Mutating a minibinder against a LysR substrate-binding domain

The target was a LysR substrate-binding domain-containing protein from Eggerthella.

Target sequence: MALCLPPFYNFDQTCRRIAAMAQRITNASVTVSLAPSGKGLNGLHVGRFDALLTLGAVSHPSVDCVPVGAVPLGVFMAKDHPCVARDEVRLDDLKTYPVLTSEGFELFNDVVVSTYRKRGVDIACSPMTSQEIDRFLRERLGLVLAVGIPALGGMLPGATMRLMRPEDGLPIAICLVTAKGAKRPEYRALEGTLASGLKALAGEAFE

Starting binder sequence: SDIEELLDELFELVEGDPRGLAILLIFLFFFILFRSQFFSDDEDNEGSVKFLQRMVDFIRKNPDDPEAIREYFRRLFRDR

Folding the sequences together gives this model.
């Protein structure tokens, strides 16, 4: 089974370990590749990949897209940002302060940008260095939209994360994507295991 | 790198537990996504290293307690 994951973390040994983990789950030989979602979908179409794991749903007549769970949207900010005073970020906060998301993950960015622009948020989606992002957070009171895992907020010094309040939020689906009609028992084993793991971590997100 | 070594330790610590493997795979997916927004692939930063080291230390202290490991990961999503 050729599995494609989203890019941006390219440690060859890590990919081999993920493949070994997936082999234990599926009882099938697994190889892992990293590619942006557009290249992943093309690889699925040409038979280079058997399955994709995506952040964001894919709607295309040639694929089956199975949500295995969802994650909330998070807002990354400086520890002294005015929004830290509340436990949750509101839509009005996104209209008050500068808002950024990274271009690094296409499907995630497309869903987030289109959703919040329709809601009236002036959201920027441009490449920035780590130093530019740090200045954006500290000097411009900027807000960065990201995957909502609050504990990861501490990975940047002087920064923190808050979740969007539920009525203003956007749950981002995690999906296993295969060619239409190509689903085999090993794919269902991977689906079931990922869905069970997500349910154990975040509670029920999907049926 | 220090991050690569810590990730290898995490894989070794959970490789015998199918549920632990699934949880770690999902965590790794989010860890990769989060880092890609702020760091290059080759950057080790102190925050990432400390975060992974705490996770390794917790799993080592609780090697035969999959419920404690699951609760640790669940707390990562529940901040505050």
């Amino acid at each position: 089974m050729a599995l494609c994951l989203p890019p941006f973390y390219n440690f060859d040994q890590t990919c081999r370990r993920i493949a070994a983990m997936a082999q234990r789950i599926t009882n099938a030989s697994v190889t892992v590749s990293l590619a942006p979602s557009g290249k992943g979908l093309n690889g699925l179409h040409v038979g280079r990949f058997d399955a994709l794991l995506t952040l964001g749903a894919v709607s295309h007549p040639s694929v089956d897209c199975v949500p295995v769970g969802a994650v909330p949207l998070g807002v990354f900010m400086a520890k002294d940002h005015p929004c830290v005073a509340r436990d949750e970020v509101r839509l009005d906060d996104l209209k008050t302060y500068p808002v950024l998301t990274s271009e690094g993950f296409e499907l995630f960015n497309d869903v987030v940008v289109s959703t919040y622009r329709k809601r009236g948020v002036d959201i920027a989606c441009s490449p920035m260095t780590s130093q530019e992002i740090d200045r954006f957070l500290r000097e411009r009171l900027g807000l960065v939209l990201a995957v909502g895992i609050p504990a990861l907020g501490g990975m940047l010094p002087g920064a923190t994360m808050r979740l969007m309040r539920p009525e203003d939020g956007l749950p981002i689906a995690i999906c296993l994507v295969t060619a239409k009609g190509a689903k085999r028992p090993e794919y269902r084993a991977l689906e079931g295991t990922l869905a069970s793991g997500l349910k154990a971590l975040a509670g029920e997100a999907f049926e | 790198s220090d991050i690569e070594e810590l990730l290898d330790e995490l894989f070794e610590l959970v490789e015998g537990d199918p549920r632990g493997l699934a949880i770690l795979l999902i965590f790794l997916f989010f860890f990769i996504l989060f880092r890609s927004q702020f760091f290059s692939d080759d950057e080790d930063n102190e925050g990432s290293v400390k975060f992974l080291q705490r996770m390794v230390d917790f799993i080592r202290k609780n090697p035969d307690d999959p419920e404690a490991i699951r609760e640790y990961f669940r707390r990562l999503f529940r901040d505050r």

Every structure and outcome here was computed, and no affinity was measured.

The first candidate changed binder arginine 35 to leucine, phenylalanine 38 to glutamine and phenylalanine 73 to alanine. On the target, Arg35 had touched Met155, Phe38 had nestled among Phe76, Ile133, Val144 and Leu156, and Phe73 had met Leu201. Predicted binding was essentially unchanged, so the starting design remained the incumbent, the best so far. Leu35 and Gln38 only grazed the target, while Ala73 still reached Leu201. The contacts did not explain why losing so much packing cost nothing evident.

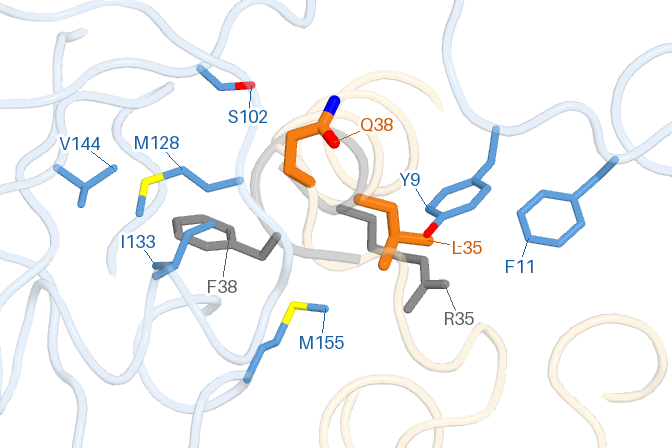
Phenylalanine 38 to glutamine and arginine 35 to leucine near target Ile133, Val144 and Met155, with old side chains gray, new ones orange and target residues blue. The close-ups each come from a single predicted structure, whose polar contacts are dashed; the description keeps to bonds found in a majority of the models.

The next candidate changed only binder phenylalanine 38, in that same hydrophobic pocket, to tyrosine. The calculation had no clear preference, and the incumbent stayed. Tyr38 kept most of the packing, exchanged target Leu156 for Ala146 and hydrogen-bonded to the backbone of Leu145. The bond may merely have repaid the cost of burying a hydroxyl.

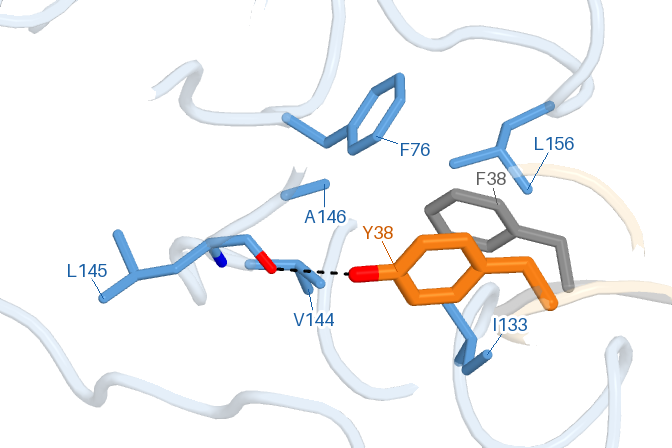
Phenylalanine 38 to tyrosine among target Phe76, Ile133, Val144 and Leu145.

Binder phenylalanine 39, a loop residue resting against target Leu156, was then mutated to histidine. The candidate was predicted to bind about as well and was not adopted. His39 merely brushed target Glu103, Pro127 and Met128, suggesting that the Leu156 contact was dispensable in this design.

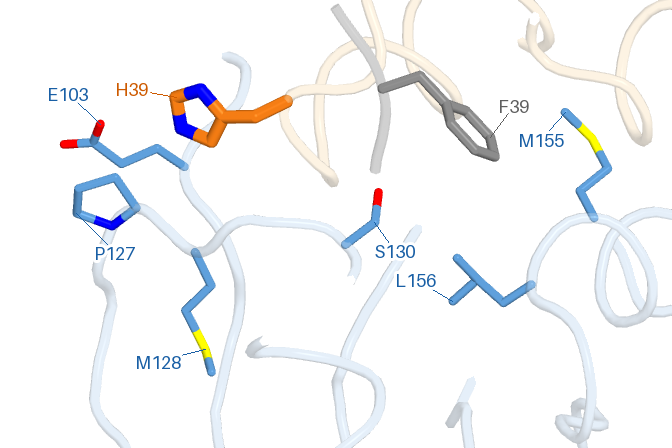
Phenylalanine 39 to histidine, with target Glu103, Pro127, Met128 and Leu156.

Another candidate combined binder phenylalanine 34 to glycine, arginine 35 to tyrosine and aspartate 41 to isoleucine. Phe34 had lain among target Phe76, Leu152, Met155 and Met161, Arg35 against Met155, and Asp41 loosely near Phe8, Tyr9 and Phe11. By the model, binding was about as likely as before, and the incumbent stood. Gly34 gave up nearly all its packing and Ile41 found no lasting partner, but Tyr35 spanned target Tyr9, Phe11 and Met155. One ring may have compensated for the other, though the mutations were not separated.

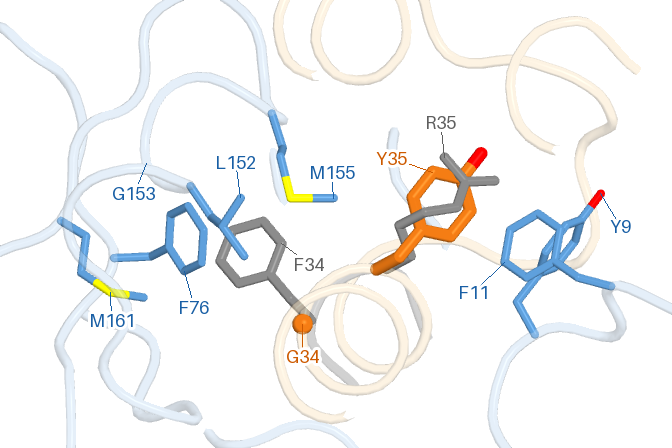
Phenylalanine 34 to glycine and arginine 35 to tyrosine, with target Tyr9, Phe11, Phe76 and Met155.

Binder isoleucine 32, which leaned on target Phe8 from the second helix, was changed to glutamine. This candidate was predicted to bind more tightly and became the incumbent. Gln32 kept Phe8, reached target Phe105 and hydrogen-bonded to the backbone of Tyr9. An amide can satisfy exposed loop backbone as an isoleucine side chain cannot, which probably helped, although the binder also shifted and rearranged other contacts.

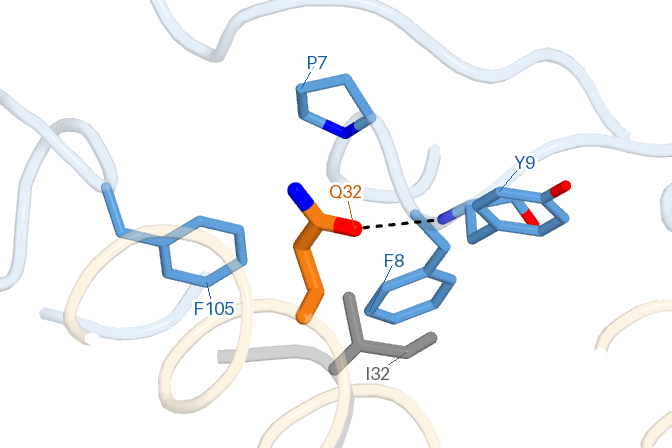
Isoleucine 32 to glutamine beside target Phe8, Tyr9 and Phe105.

With Gln32 in place, binder isoleucine 23, which touched target Leu201, was mutated to methionine. The calculation favored the change, and it was carried forward. Met23 met both Ala200 and Leu201, and the binder moved again, restoring the contacts of its Ile26 with target Leu194 and Gly197. The longer, flexible side chain may have seated the binder better against this target helix.

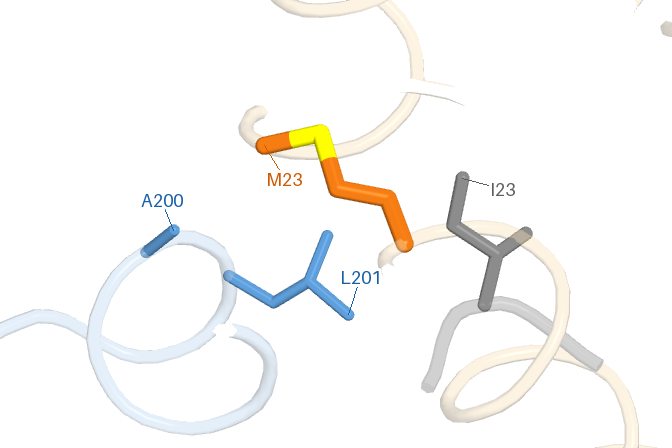
Isoleucine 23 to methionine beside target Ala200 and Leu201.

Next came aspartate 42 to asparagine, in a binder loop that only skimmed target Tyr9 and Ser130. Predicted binding hardly moved, and Asp42 was retained. Asn42 stayed in faint contact with Tyr9, so the charge at this peripheral position apparently mattered little.

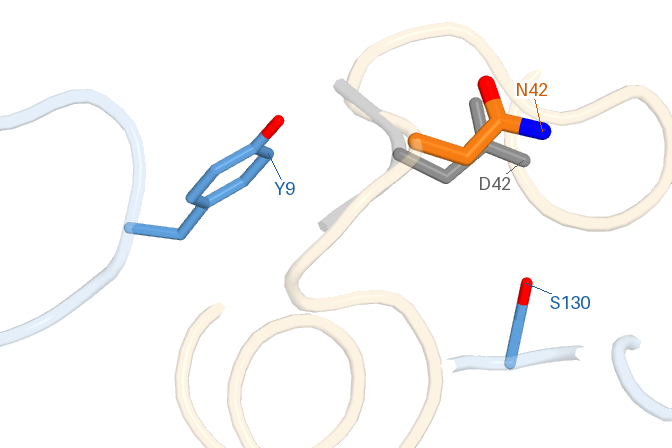
Aspartate 42 to asparagine near target Tyr9 and Ser130.

The following candidate changed binder leucine 25 to histidine, serine 36 to glycine and phenylalanine 38 to tyrosine. Leu25 had touched target Ile18 and Met21. Ser36 had met Phe8 and Phe105 and hydrogen-bonded to the Tyr9 backbone, while Phe38 occupied its pocket by Phe76 and Ile133. The combination was predicted to bind better, and all three mutations entered the incumbent. His25 lay against target Arg17 and Met21, Gly36 made only slight contact, and Tyr38 again bonded to the Leu145 backbone. Binder Leu28 also gained target Thr14 and Arg17. Removing the serine side chain may have let the helix settle differently, but no single mutation could be credited, and Tyr38 alone had been neutral earlier.

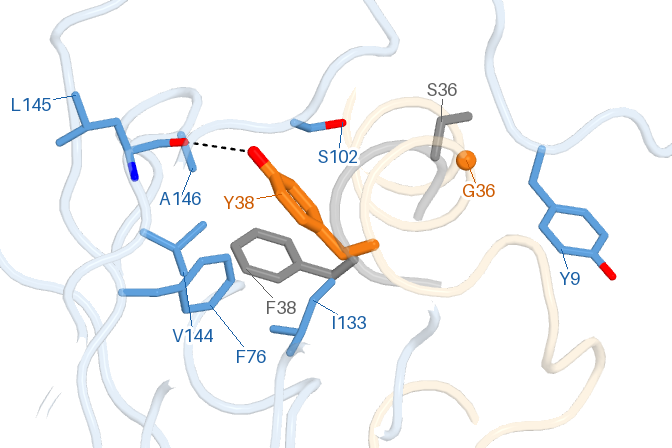
Phenylalanine 38 to tyrosine and serine 36 to glycine, with target Tyr9, Phe76, Ile133 and Leu145.

Binder phenylalanine 34, still enclosed by target Phe76, Leu152, Met155 and Met161, was then changed to tyrosine. The model rated this candidate level with the incumbent, which stayed. Tyr34 preserved the packing and added hydrogen bonds to the backbones of target Val147 and Ile149. Those bonds perhaps only offset stripping water from the hydroxyl.

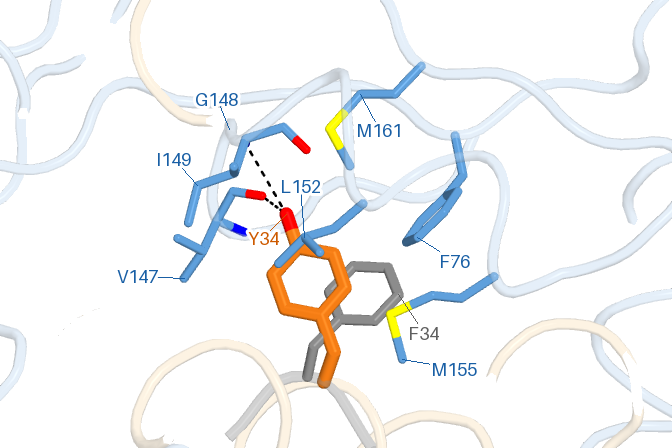
Phenylalanine 34 to tyrosine among target Phe76, Val147, Ile149 and Met155.

Binder arginine 35, by now lying across target Tyr9, Phe11 and Met155, was mutated to aspartate. The candidate was far less likely to bind, by the model, and was discarded. It could not be placed reliably on the target, so no new contacts could be read. Since leucine and tyrosine had been tolerated in earlier combinations, the trouble was probably a short, negative side chain facing a nonpolar surface, more than the loss of positive charge.

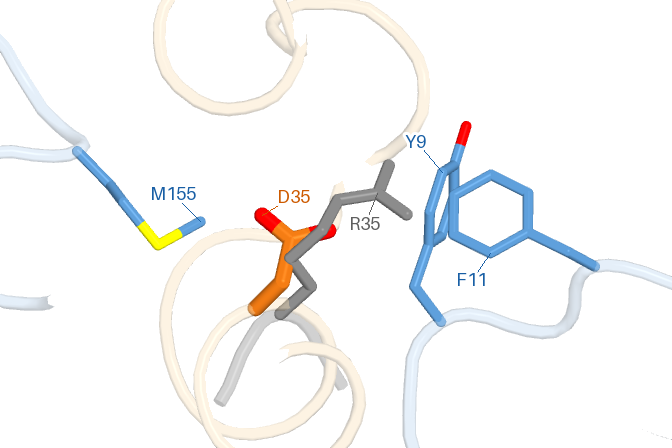
Arginine 35 to aspartate, with target Tyr9, Phe11 and Met155.

Another candidate changed binder phenylalanine 39, now touching target Met155 and Leu156, to lysine. It was predicted to bind more weakly and was rejected. Lys39 only grazed target Ser130, and binder Gln37 lost a hydrogen bond to Ser102. Histidine had been harmless in the starting design, so either the charge was unwelcome or the ring had become more important as the interface changed.

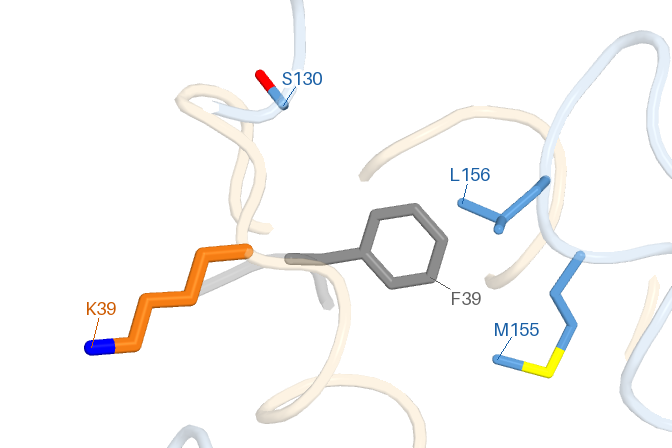
Phenylalanine 39 to lysine near target Ser130, Met155 and Leu156.

Binder glutamine 37 to glutamate was then combined with serine 40 to glycine and glycine 47 to phenylalanine. Gln37 had hydrogen-bonded to target Ser102 and touched Phe105. Ser40 had lain loosely by Tyr9, and Gly47 by Gly154, Met155 and Pro157. The calculation disfavored the set, leaving the incumbent in place. Glu37 bonded to Ser102 and the Gly104 backbone but left Phe105, Gly40 had no stable contact, and Phe47 met Leu152, Gly154 and Met155. Binder Asp41 lost contacts with target Thr129 and Ser130. The new charge, a looser loop or the added bulk could each have been responsible.

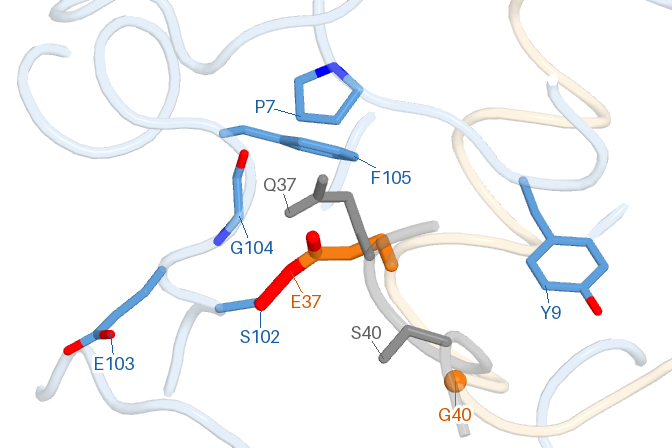
Glutamine 37 to glutamate and serine 40 to glycine, with target Tyr9, Ser102, Gly104 and Phe105.

Binder phenylalanine 30, seated against target Val71, Val147 and Ile149, was mutated to tyrosine. Predicted binding was much worse, and Phe30 stayed. Tyr30 kept Val71 and Ile149 and traded Val147 for Ile174 and Leu198, but formed no hydrogen bond. Unlike the tyrosines at binder positions 34 and 38, it probably buried a hydroxyl with no partner.

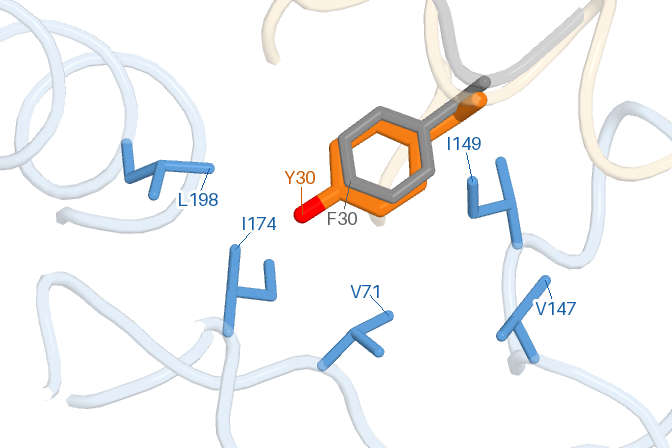
Phenylalanine 30 to tyrosine among target Val71, Val147, Ile149, Ile174 and Leu198.

The next candidate changed binder isoleucine 3 to tyrosine, phenylalanine 27 to alanine and phenylalanine 34 to tryptophan. Ile3 had touched target Phe11, Phe27 had brushed Leu152, and Phe34 had filled the pocket between Phe76 and Met155. The calculation strongly disfavored this candidate, and it was dropped. Tyr3 kept Phe11, Ala27 scarcely reached Leu201, and Trp34 lost Met161. The binder shifted, separating its His25 from target Arg17. Tryptophan may have been too large for a site that had tolerated glycine and tyrosine, but the other mutations could have contributed.

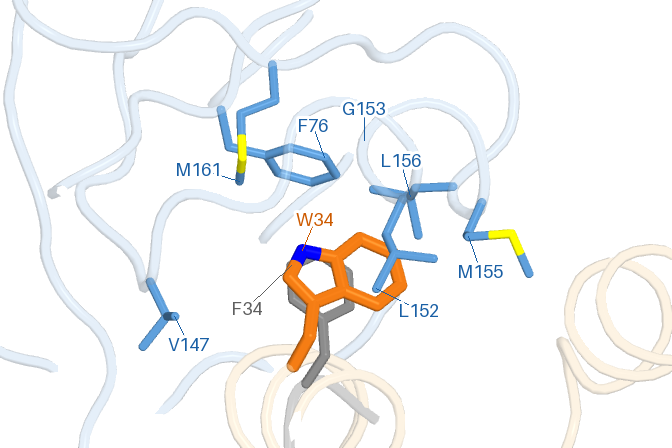
Phenylalanine 34 to tryptophan among target Phe76, Leu152, Met155 and Met161.

Binder isoleucine 26, which rested on target Gly197 and Leu201, was changed to valine. This candidate was predicted to bind worse and was not kept. Val26 retained Leu201 but lost Gly197. A glycine leaves a hollow on a helix surface, and valine was probably too short to fill it.

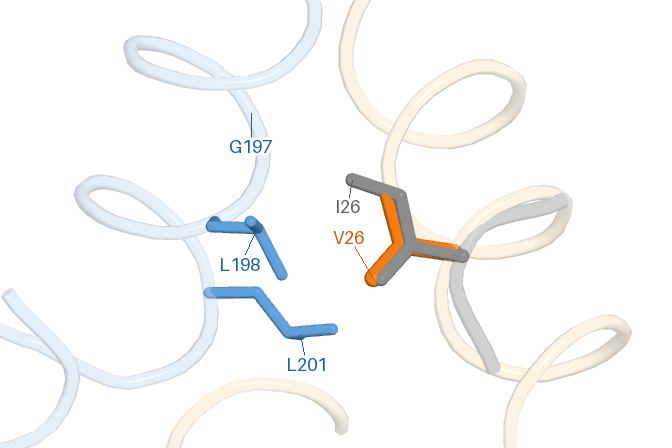
Isoleucine 26 to valine beside target Gly197 and Leu201.

The best design was therefore the incumbent carrying Met23, His25, Gln32, Gly36 and Tyr38. It was predicted to bind far better than the starting design, with a confidently modelled interface.

Final binder sequence: SDIEELLDELFELVEGDPRGLAMLHIFLFFFQLFRGQYFSDDEDNEGSVKFLQRMVDFIRKNPDDPEAIREYFRRLFRDR

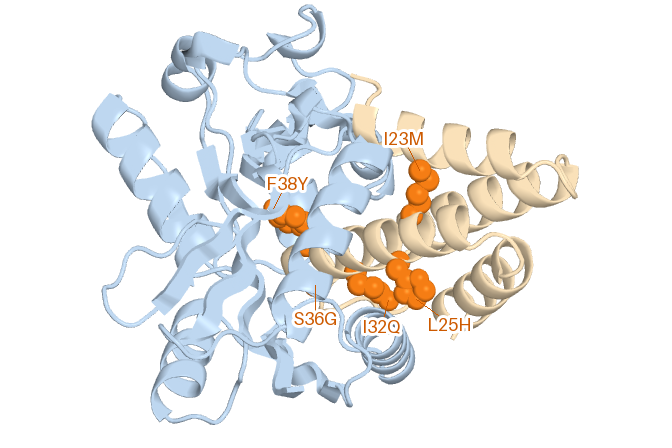
The final complex, with the target pale blue, the binder pale orange and the side chains that differ from the start as orange spheres.

Against this target, the predictions favored an interface carried by a largely hydrophobic second helix. They preferred phenylalanine at binder position 30, against target Val71, Val147 and Ile149, and side chains with enough reach at 23 and 26, methionine and isoleucine, along the target helix bearing Gly197 and Leu201. Phenylalanine or tyrosine suited binder positions 34 and 38, on either side of target Phe76, though smaller residues passed in early combinations. Arginine at 35 and phenylalanine at 39 covered the surface around target Met155.

Polar groups were favored or tolerated where they found partners, above all binder Gln32 at the backbone of target Tyr9, and also Gln37 at Ser102 and Tyr38 at Leu145. Binder His25 and Gly36 were supported only as part of a group. The predictions argued most strongly against tyrosine at binder position 30 and aspartate at 35, and also against valine at 26 and lysine at 39. Tryptophan at 34 and glutamate at 37 remained suspect, having appeared only in disfavored combinations.